# Minibinder mutations against a DbpA/CsdA RNA-binding domain

The target is a bacterial DEAD box helicase DbpA/CsdA RNA-binding domain-containing protein.

Target sequence: MARLWMSVGEAHGVAPGDVVGCILGETGLPSGTVGVVDIRERHTFVDVAAESANAIITKLNRTTIRGQRLKVKFA

Starting binder: SRIIRLARRFLRGLERSLGFDEEDVVTIVEDFGSYYRRRYGVEDPEELARRVAEEMVRAFPRWPRVMSEAGVKRAIRGLVRAFIDEIRRSR

Backbone model:
Amino acid sequence: MARLWMSVGEAHGVAPGDVVGCILGETGLPSGTVGVVDIRERHTFVDVAAESANAIITKLNRTTIRGQRLKVKFA
Amino acid sequence: SRIIRLARRFLRGLERSLGFDEEDVVTIVEDFGSYYRRRYGVEDPEELARRVAEEMVRAFPRWPRVMSEAGVKRAIRGLVRAFIDEIRRSR
């Protein structure tokens, strides 16, 4: 797994289901792609299958979650 | 602000290599500081700075590759101290 950092958290109304749903919905990848989701107040860590990480970063950097523009990077 | 300028100065390599800008870094450092203060009751500023620096090296394993582990820790300790000093001066 590779760990990603996301620029959103609880303060933006984001829950673990939103993170998982955004990743799978934007990429079409299987549910096993996403592992641990650690949501903090204003940012989030998420584990993803390492071979999928670049695709996830590319797709999600063009996306919003809960109306918030996302920044997604390797941690 | 002064904290943002320090973040830009100390962590410039992170933006070029990893895409973290100064606002990202400030958000992360403030969250880690608040987290370790609340969850572990770390109230001493020097201890908090040290603890946050250690935890951030673990949380962001790519940062030491750009700046060295010592460089990351030094920068993070400086930011935590600056944040605490700014709070104290706001009176």

All structures and effects on binding described here were predicted by computation, and none was measured.

## Helix 2 and the loop at binder position 60

Round 1 introduced D24H and F32Y into helix 2 of the starting binder, and predicted affinity was much lower. D24 had rested against the target's W5 and formed a salt bridge with its K71, while F32 had lain against the target's H43 and F45. Histidine gives up the negative charge and tyrosine adds a polar hydroxyl, so either could have been responsible. The mutant could not be placed reliably, and the starting binder remained the template, the best design so far and the basis for the next round.

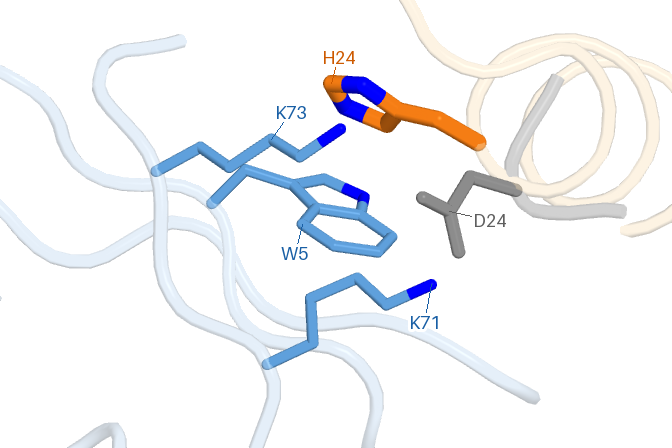
D24H near the target's W5, K71 and K73, with the old side chain in gray, the new one in orange and target residues in blue. The close-ups each come from a single predicted structure, whose polar contacts are dashed; the text follows the consensus of the predictions, so the two can differ.

Round 2 tried F60W alone, which was predicted to be strongly deleterious. From its loop, F60 had nestled against the target's W5, F45 and A75. No dependable complex emerged with tryptophan, suggesting that this hydrophobic spot suits a phenyl ring and has little room for a larger one.

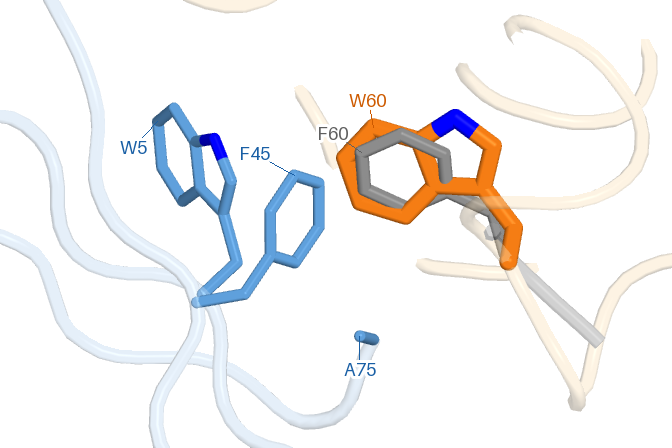
F60W beside the target's W5, F45 and A75.

With I28M and D31H in round 3, computed binding went down. In helix 2, I28 had touched the target's W5 and H43, and D31 had hydrogen-bonded to the target's H43 and E41 backbone. The mutant docked differently, with M28 against the target's V20 and S31, and H31 against its G35. Losing a branched hydrophobe and a hydrogen-bond acceptor together may have unseated the original arrangement.

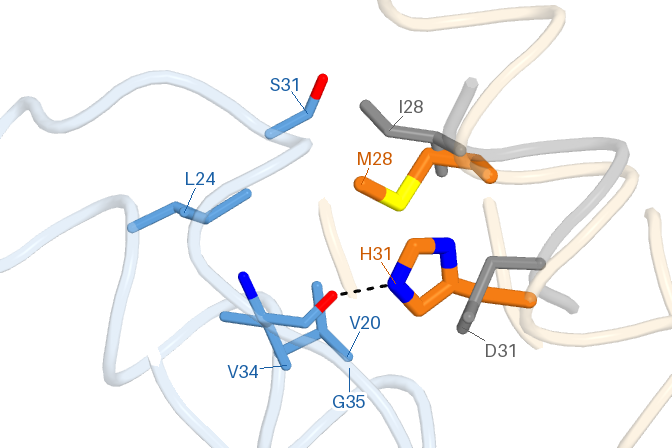
I28M and D31H, with the old binder laid onto the new pose, near the target's V20, L24, S31, V34 and G35.

Round 4 paired T27M with F32Y, giving what was expected to be a much weaker binder. T27, in helix 2, had only grazed the target's R42, whereas the longer methionine reached its W5, R42 and H43. Y32 kept the contact with the target's H43 but lost the one with F45, which may have cost more than methionine added.

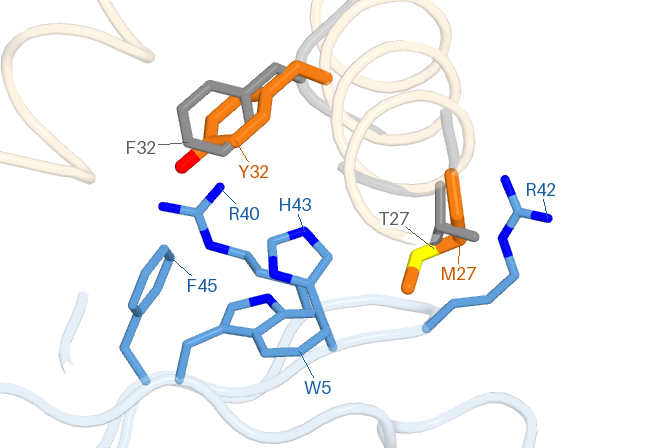
T27M and F32Y among the target's W5, R40, R42, H43 and F45.

## Helix 4 and helix 2

In round 5, V72I raised predicted affinity and was carried into the template. Neither valine nor isoleucine at this helix 4 position made lasting contact with the target, so the contacts did not explain the gain. The extra carbon may have improved packing within the binder.

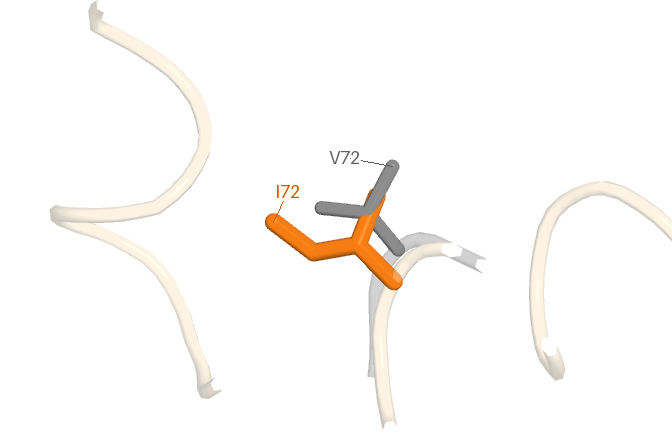
V72I, with no target residue close enough to be drawn.

Round 6 repeated T27M and F32Y on the new template, and the mutant was less likely to bind, by the model. Again M27 reached the target's W5, R42 and H43, while Y32 touched H43 without F45. The binder's R62 gained a backbone-to-backbone hydrogen bond with the target's A75, but I28 parted from the target's H43 and Y35 from its R40. The pair was set aside.

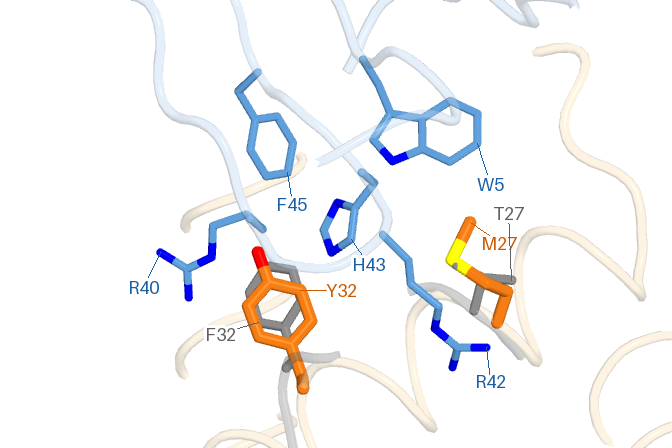
T27M and F32Y on the V72I template, with the target's W5, R40, R42, H43 and F45.

Round 7 combined Y35R and Y40E in helix 2, and computed binding fell. Y35 had leaned on the target's R40. Arginine kept that contact but brought two positive charges close together. The binder's position 40 had no persistent target contact before or after, so its share of the loss could not be read from the interface.

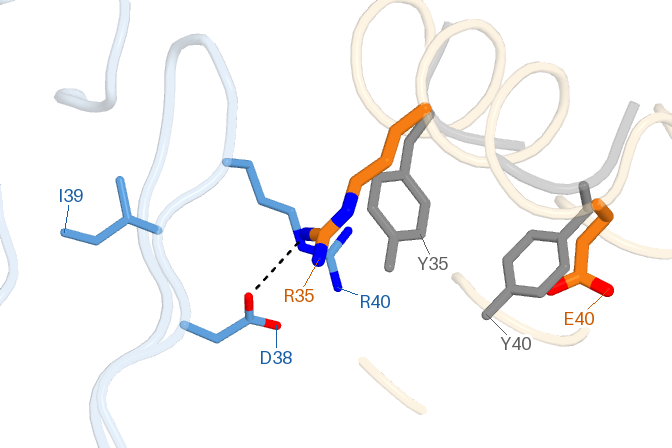
Y35R and Y40E near the target's D38, I39 and R40.

Round 8 combined Y35R with R88M, which was predicted to be beneficial, and both joined the template. R35 again lay against the target's R40 despite their like charges, and position 88 in helix 4 stayed clear of the target. Nearby, the binder's D31 traded a hydrogen bond to the target's R42 backbone for a salt bridge with R40, and T27 settled against the target's R42 and H43. These shifts may have helped, but neither mutation was tested alone. Since Y35R appeared in both a loss and a gain, its partner mutation evidently mattered.

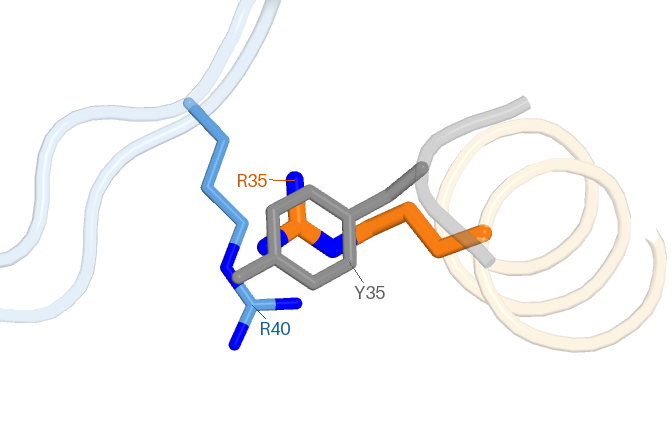
Y35R beside the target's R40.

## The face toward the target's W5, H43 and F45

Computed binding dropped sharply in round 9 with T27M and I28V. In the template, T27 touched the target's R42 and H43, and I28 touched its W5. One side chain grew as its neighbor shrank, and the model found no trustworthy placement, leaving the two effects unresolved.

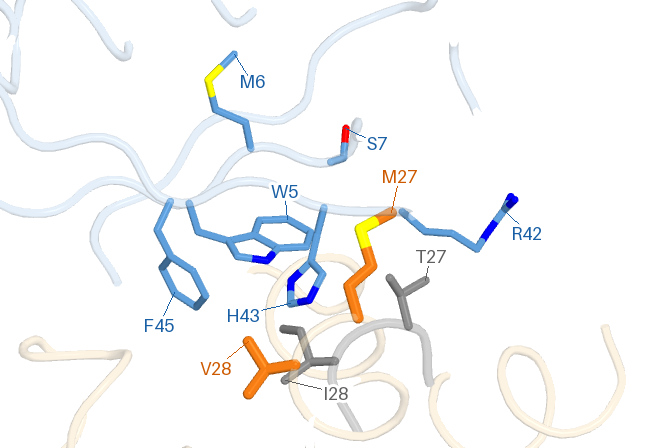
T27M and I28V, laid onto the earlier design's pose, near the target's W5, R42, H43 and F45.

Round 10 brought I28T and R62E, and the result was expected to be a far weaker binder. Threonine put a smaller, polar group where I28 had met the target's W5. Glutamate shortened the loop side chain that had rested on the target's F74 and reversed its charge. The docking became uncertain, and either mutation could have been the cause.

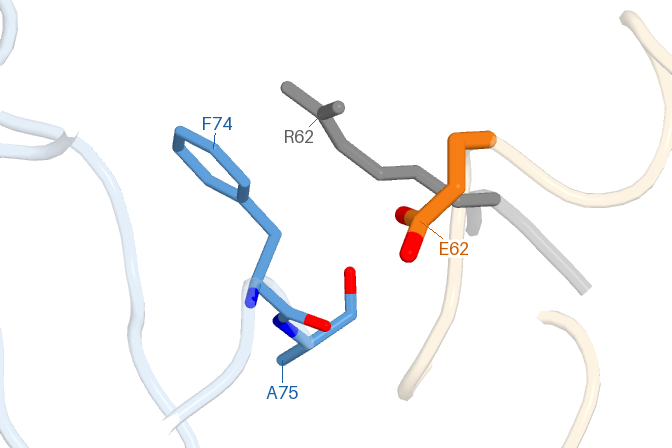
R62E, laid onto the earlier design's pose, beside the target's F74 and A75.

Round 11 tested I28V by itself, and predicted affinity was much lower, with no well-defined complex. Valine keeps the branching of isoleucine but is one carbon shorter, so the contact with the target's W5 appeared to need the full side chain. This mutation alone could have accounted for the loss in round 9.

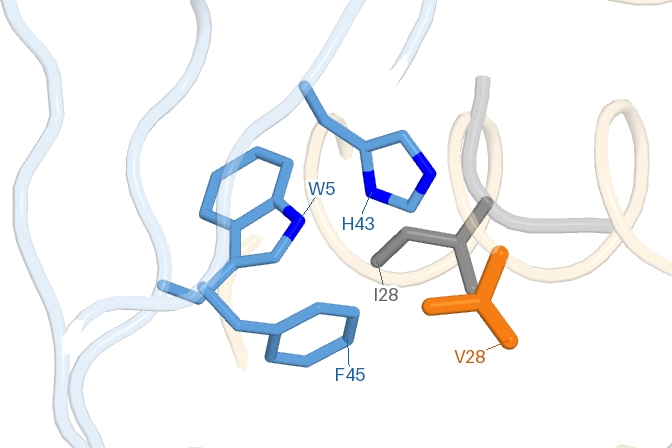
I28V, laid onto the earlier design's pose, with the target's W5, H43 and F45.

F32Y on its own, in round 12, left the binder much less likely to bind, by the model. F32 had lain against the target's H43 and F45, whereas Y32 touched R40 instead, and the binder's T27 also lost the target's H43. The hydroxyl was probably hard to accommodate beside the target's F45, which would fit the losses in the earlier rounds containing F32Y.

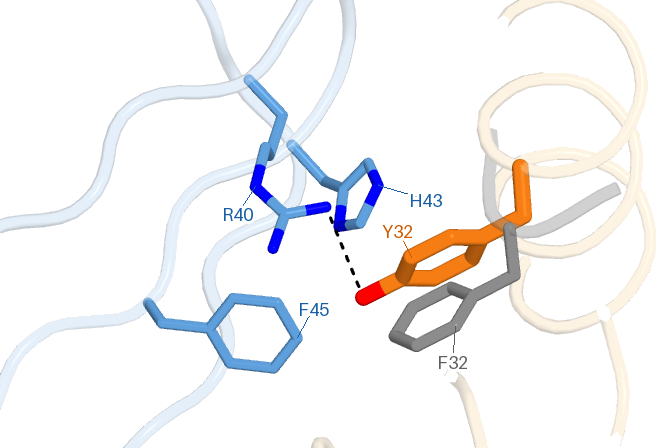
F32Y with the target's R40, H43 and F45.

## The loops and the adjoining helices

Round 13 made D21E and D24Y, a pair predicted to be highly deleterious. D21, in the loop before helix 2, and D24 had both formed salt bridges with the target's K71, and D24 also touched its W5. Glutamate kept the charge at a longer reach, while tyrosine replaced charge with bulk. The mutant had no reliable binding mode. As in round 1, the loss of the D24 carboxylate was a plausible but unisolated cause.

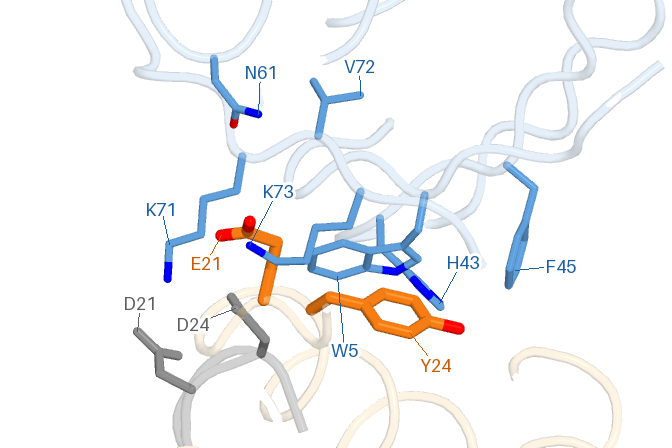
D21E and D24Y, laid onto the earlier design's pose, near target residues including W5, K71 and K73.

Round 14 changed two loops through G19D and P61M, and computed binding went down steeply. The backbone of G19 had hydrogen-bonded to the target's K73, and P61 had sat against its A75. Glycine allows unusual backbone angles and proline restricts them, so either replacement might have reshaped its loop. The model could not settle on a complex.

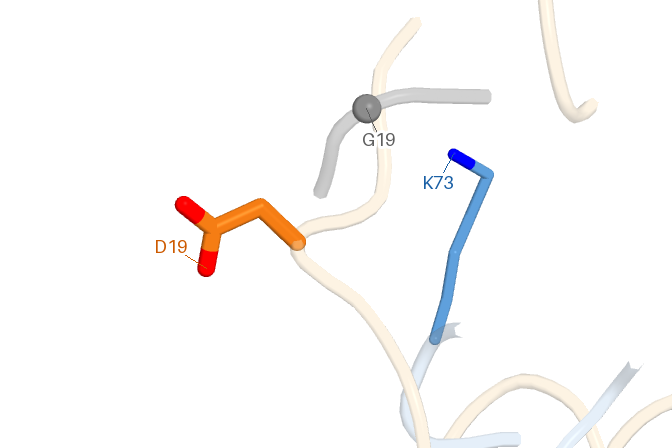
G19D, laid onto the earlier design's pose, beside the target's K73.

Round 15 joined I4S to T27M, producing what was expected to be a stronger binder, and this became the template. Position 4, near the binder's N-terminus, did not engage the target in either form. M27 touched the target's R42 and H43 just as T27 had, perhaps with more nonpolar surface, but the contacts did not reveal which mutation helped. Methionine was at least tolerated here, and its earlier losses had all come alongside F32Y or I28V, each unfavorable alone.

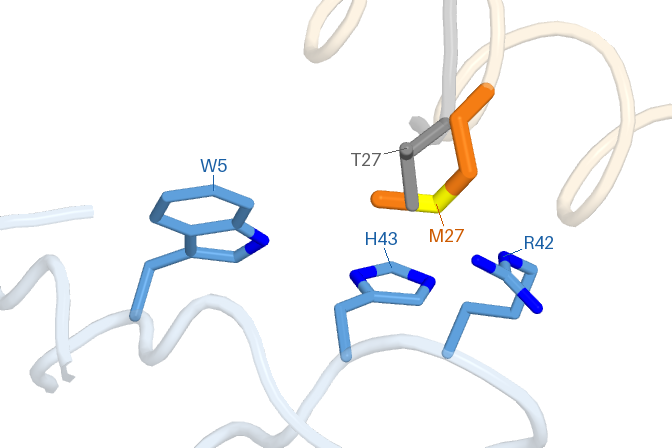
T27M with the target's W5, R42 and H43.

After L18Q and F20L in round 16, predicted affinity was far lower. L18, in helix 1, had only brushed the target's K73, while the loop residue F20 had lain against both W5 and K73. No convincing complex was found. Leucine lacks the flat ring that suits a tryptophan and a lysine's hydrocarbon stem, though the polar glutamine may also have disturbed the binder.

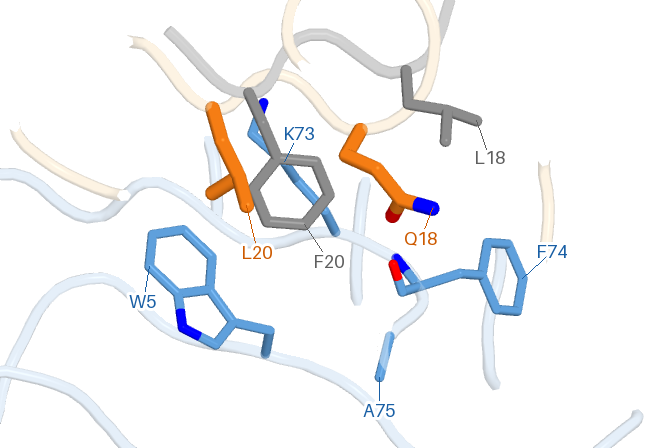
L18Q and F20L, laid onto the earlier design's pose, near the target's W5, K73, F74 and A75.

In round 17, G19A with I28V was predicted to be strongly deleterious. The template's G19 hydrogen-bonded through its backbone to the target's K73, and I28 touched the target's W5 and H43. The mutant's placement was uncertain. Because I28V alone had behaved this way, the round said little about alanine at position 19.

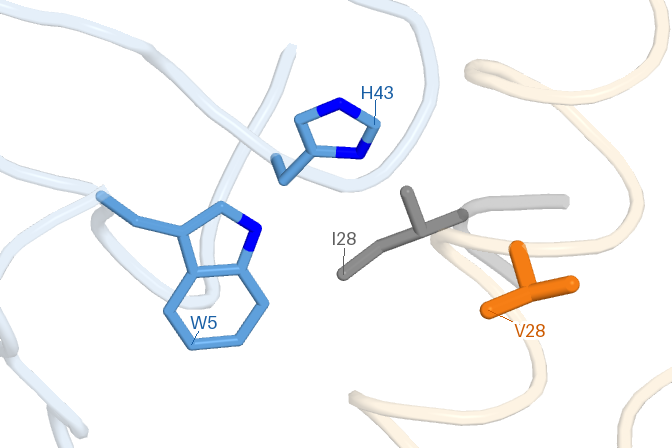
I28V beside the target's W5 and H43.

Round 18 introduced D31A and P61S, making the binder far less likely to bind, by the model. D31 had formed a salt bridge with the target's R40 and had both touched and hydrogen-bonded to its H43. Alanine can make neither polar interaction, and serine probably loosened the loop where P61 had met the target's A75. With no dependable docking, the loss could not be divided between them.

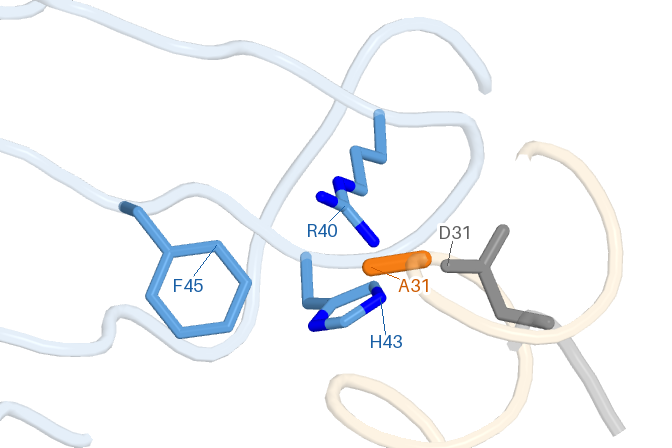
D31A, laid onto the earlier design's pose, near the target's R40, H43 and F45.

Round 19 combined I28L and F32Y, and computed binding went down by a wide margin. L28 preserved the contacts with the target's W5 and H43, but Y32 exchanged the target's R40 and F45 for H43. The binder's D31 lost its salt bridge to the target's R40 and its packing against H43, and M27 moved from the target's H43 to W5. New contacts of the binder's D24 and R62, with the target's K71 and A75 respectively, did not appear to compensate. F32Y could explain the result, so the effect of leucine remained open.

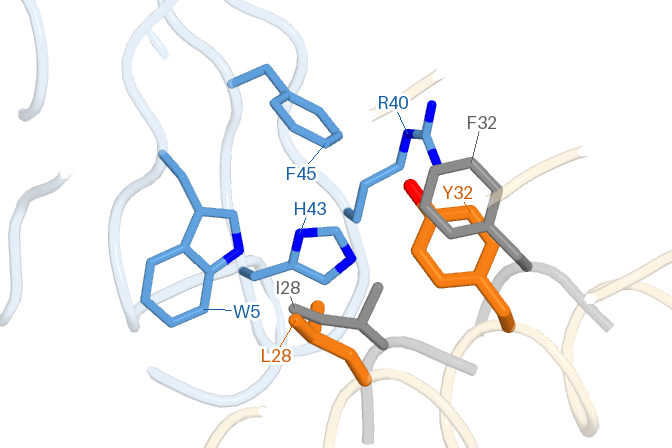
I28L and F32Y with the target's W5, R40, H43 and F45.

## The interface as a whole

The best design was the template from round 15, carrying I4S, T27M, Y35R, V72I and R88M. Its predicted affinity was much higher than that of the starting binder, and its interface was modelled with confidence.

Final binder: SRISRLARRFLRGLERSLGFDEEDVVMIVEDFGSRYRRRYGVEDPEELARRVAEEMVRAFPRWPRVMSEAGIKRAIRGLVRAFIDEIMRSR

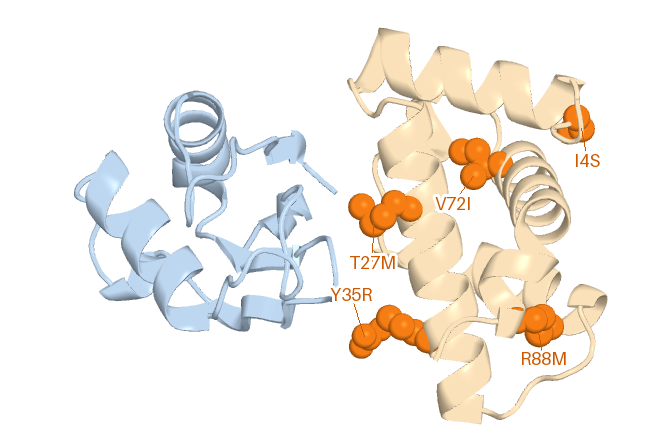
The final complex, with the target in pale blue, the binder in pale orange and side chains that differ from the start as orange spheres.

The predictions favored a closely fitted hydrophobic center over the target's strand residues W5 and F45, supplied by the binder's F20, I28, F32 and F60. Single mutations gave the clearest guidance: keep isoleucine at 28 and phenylalanine at 32 and 60, and avoid shortening the first to valine, adding a hydroxyl to the second or enlarging the third to tryptophan.

Around that center, the predictions favored acidic side chains facing the target's basic loops, with the binder's D21 and D24 at K71 and its D31 at R40 and H43. They also favored keeping the binder's G19 and F20 by the target's K73, and its P61 and R62 by the target's A75 and F74. All of these were changed only in pairs, so their individual importance was less certain.

The room for change lay at the edge of the site and away from it. Methionine at binder position 27 and arginine at 35 were accepted with suitable partners, while positions 4, 72 and 88 made no lasting target contact, and only V72I was isolated as a gain. Overall, the predictions favored varying such outlying positions while preserving the hydrophobic center and the aspartates around it.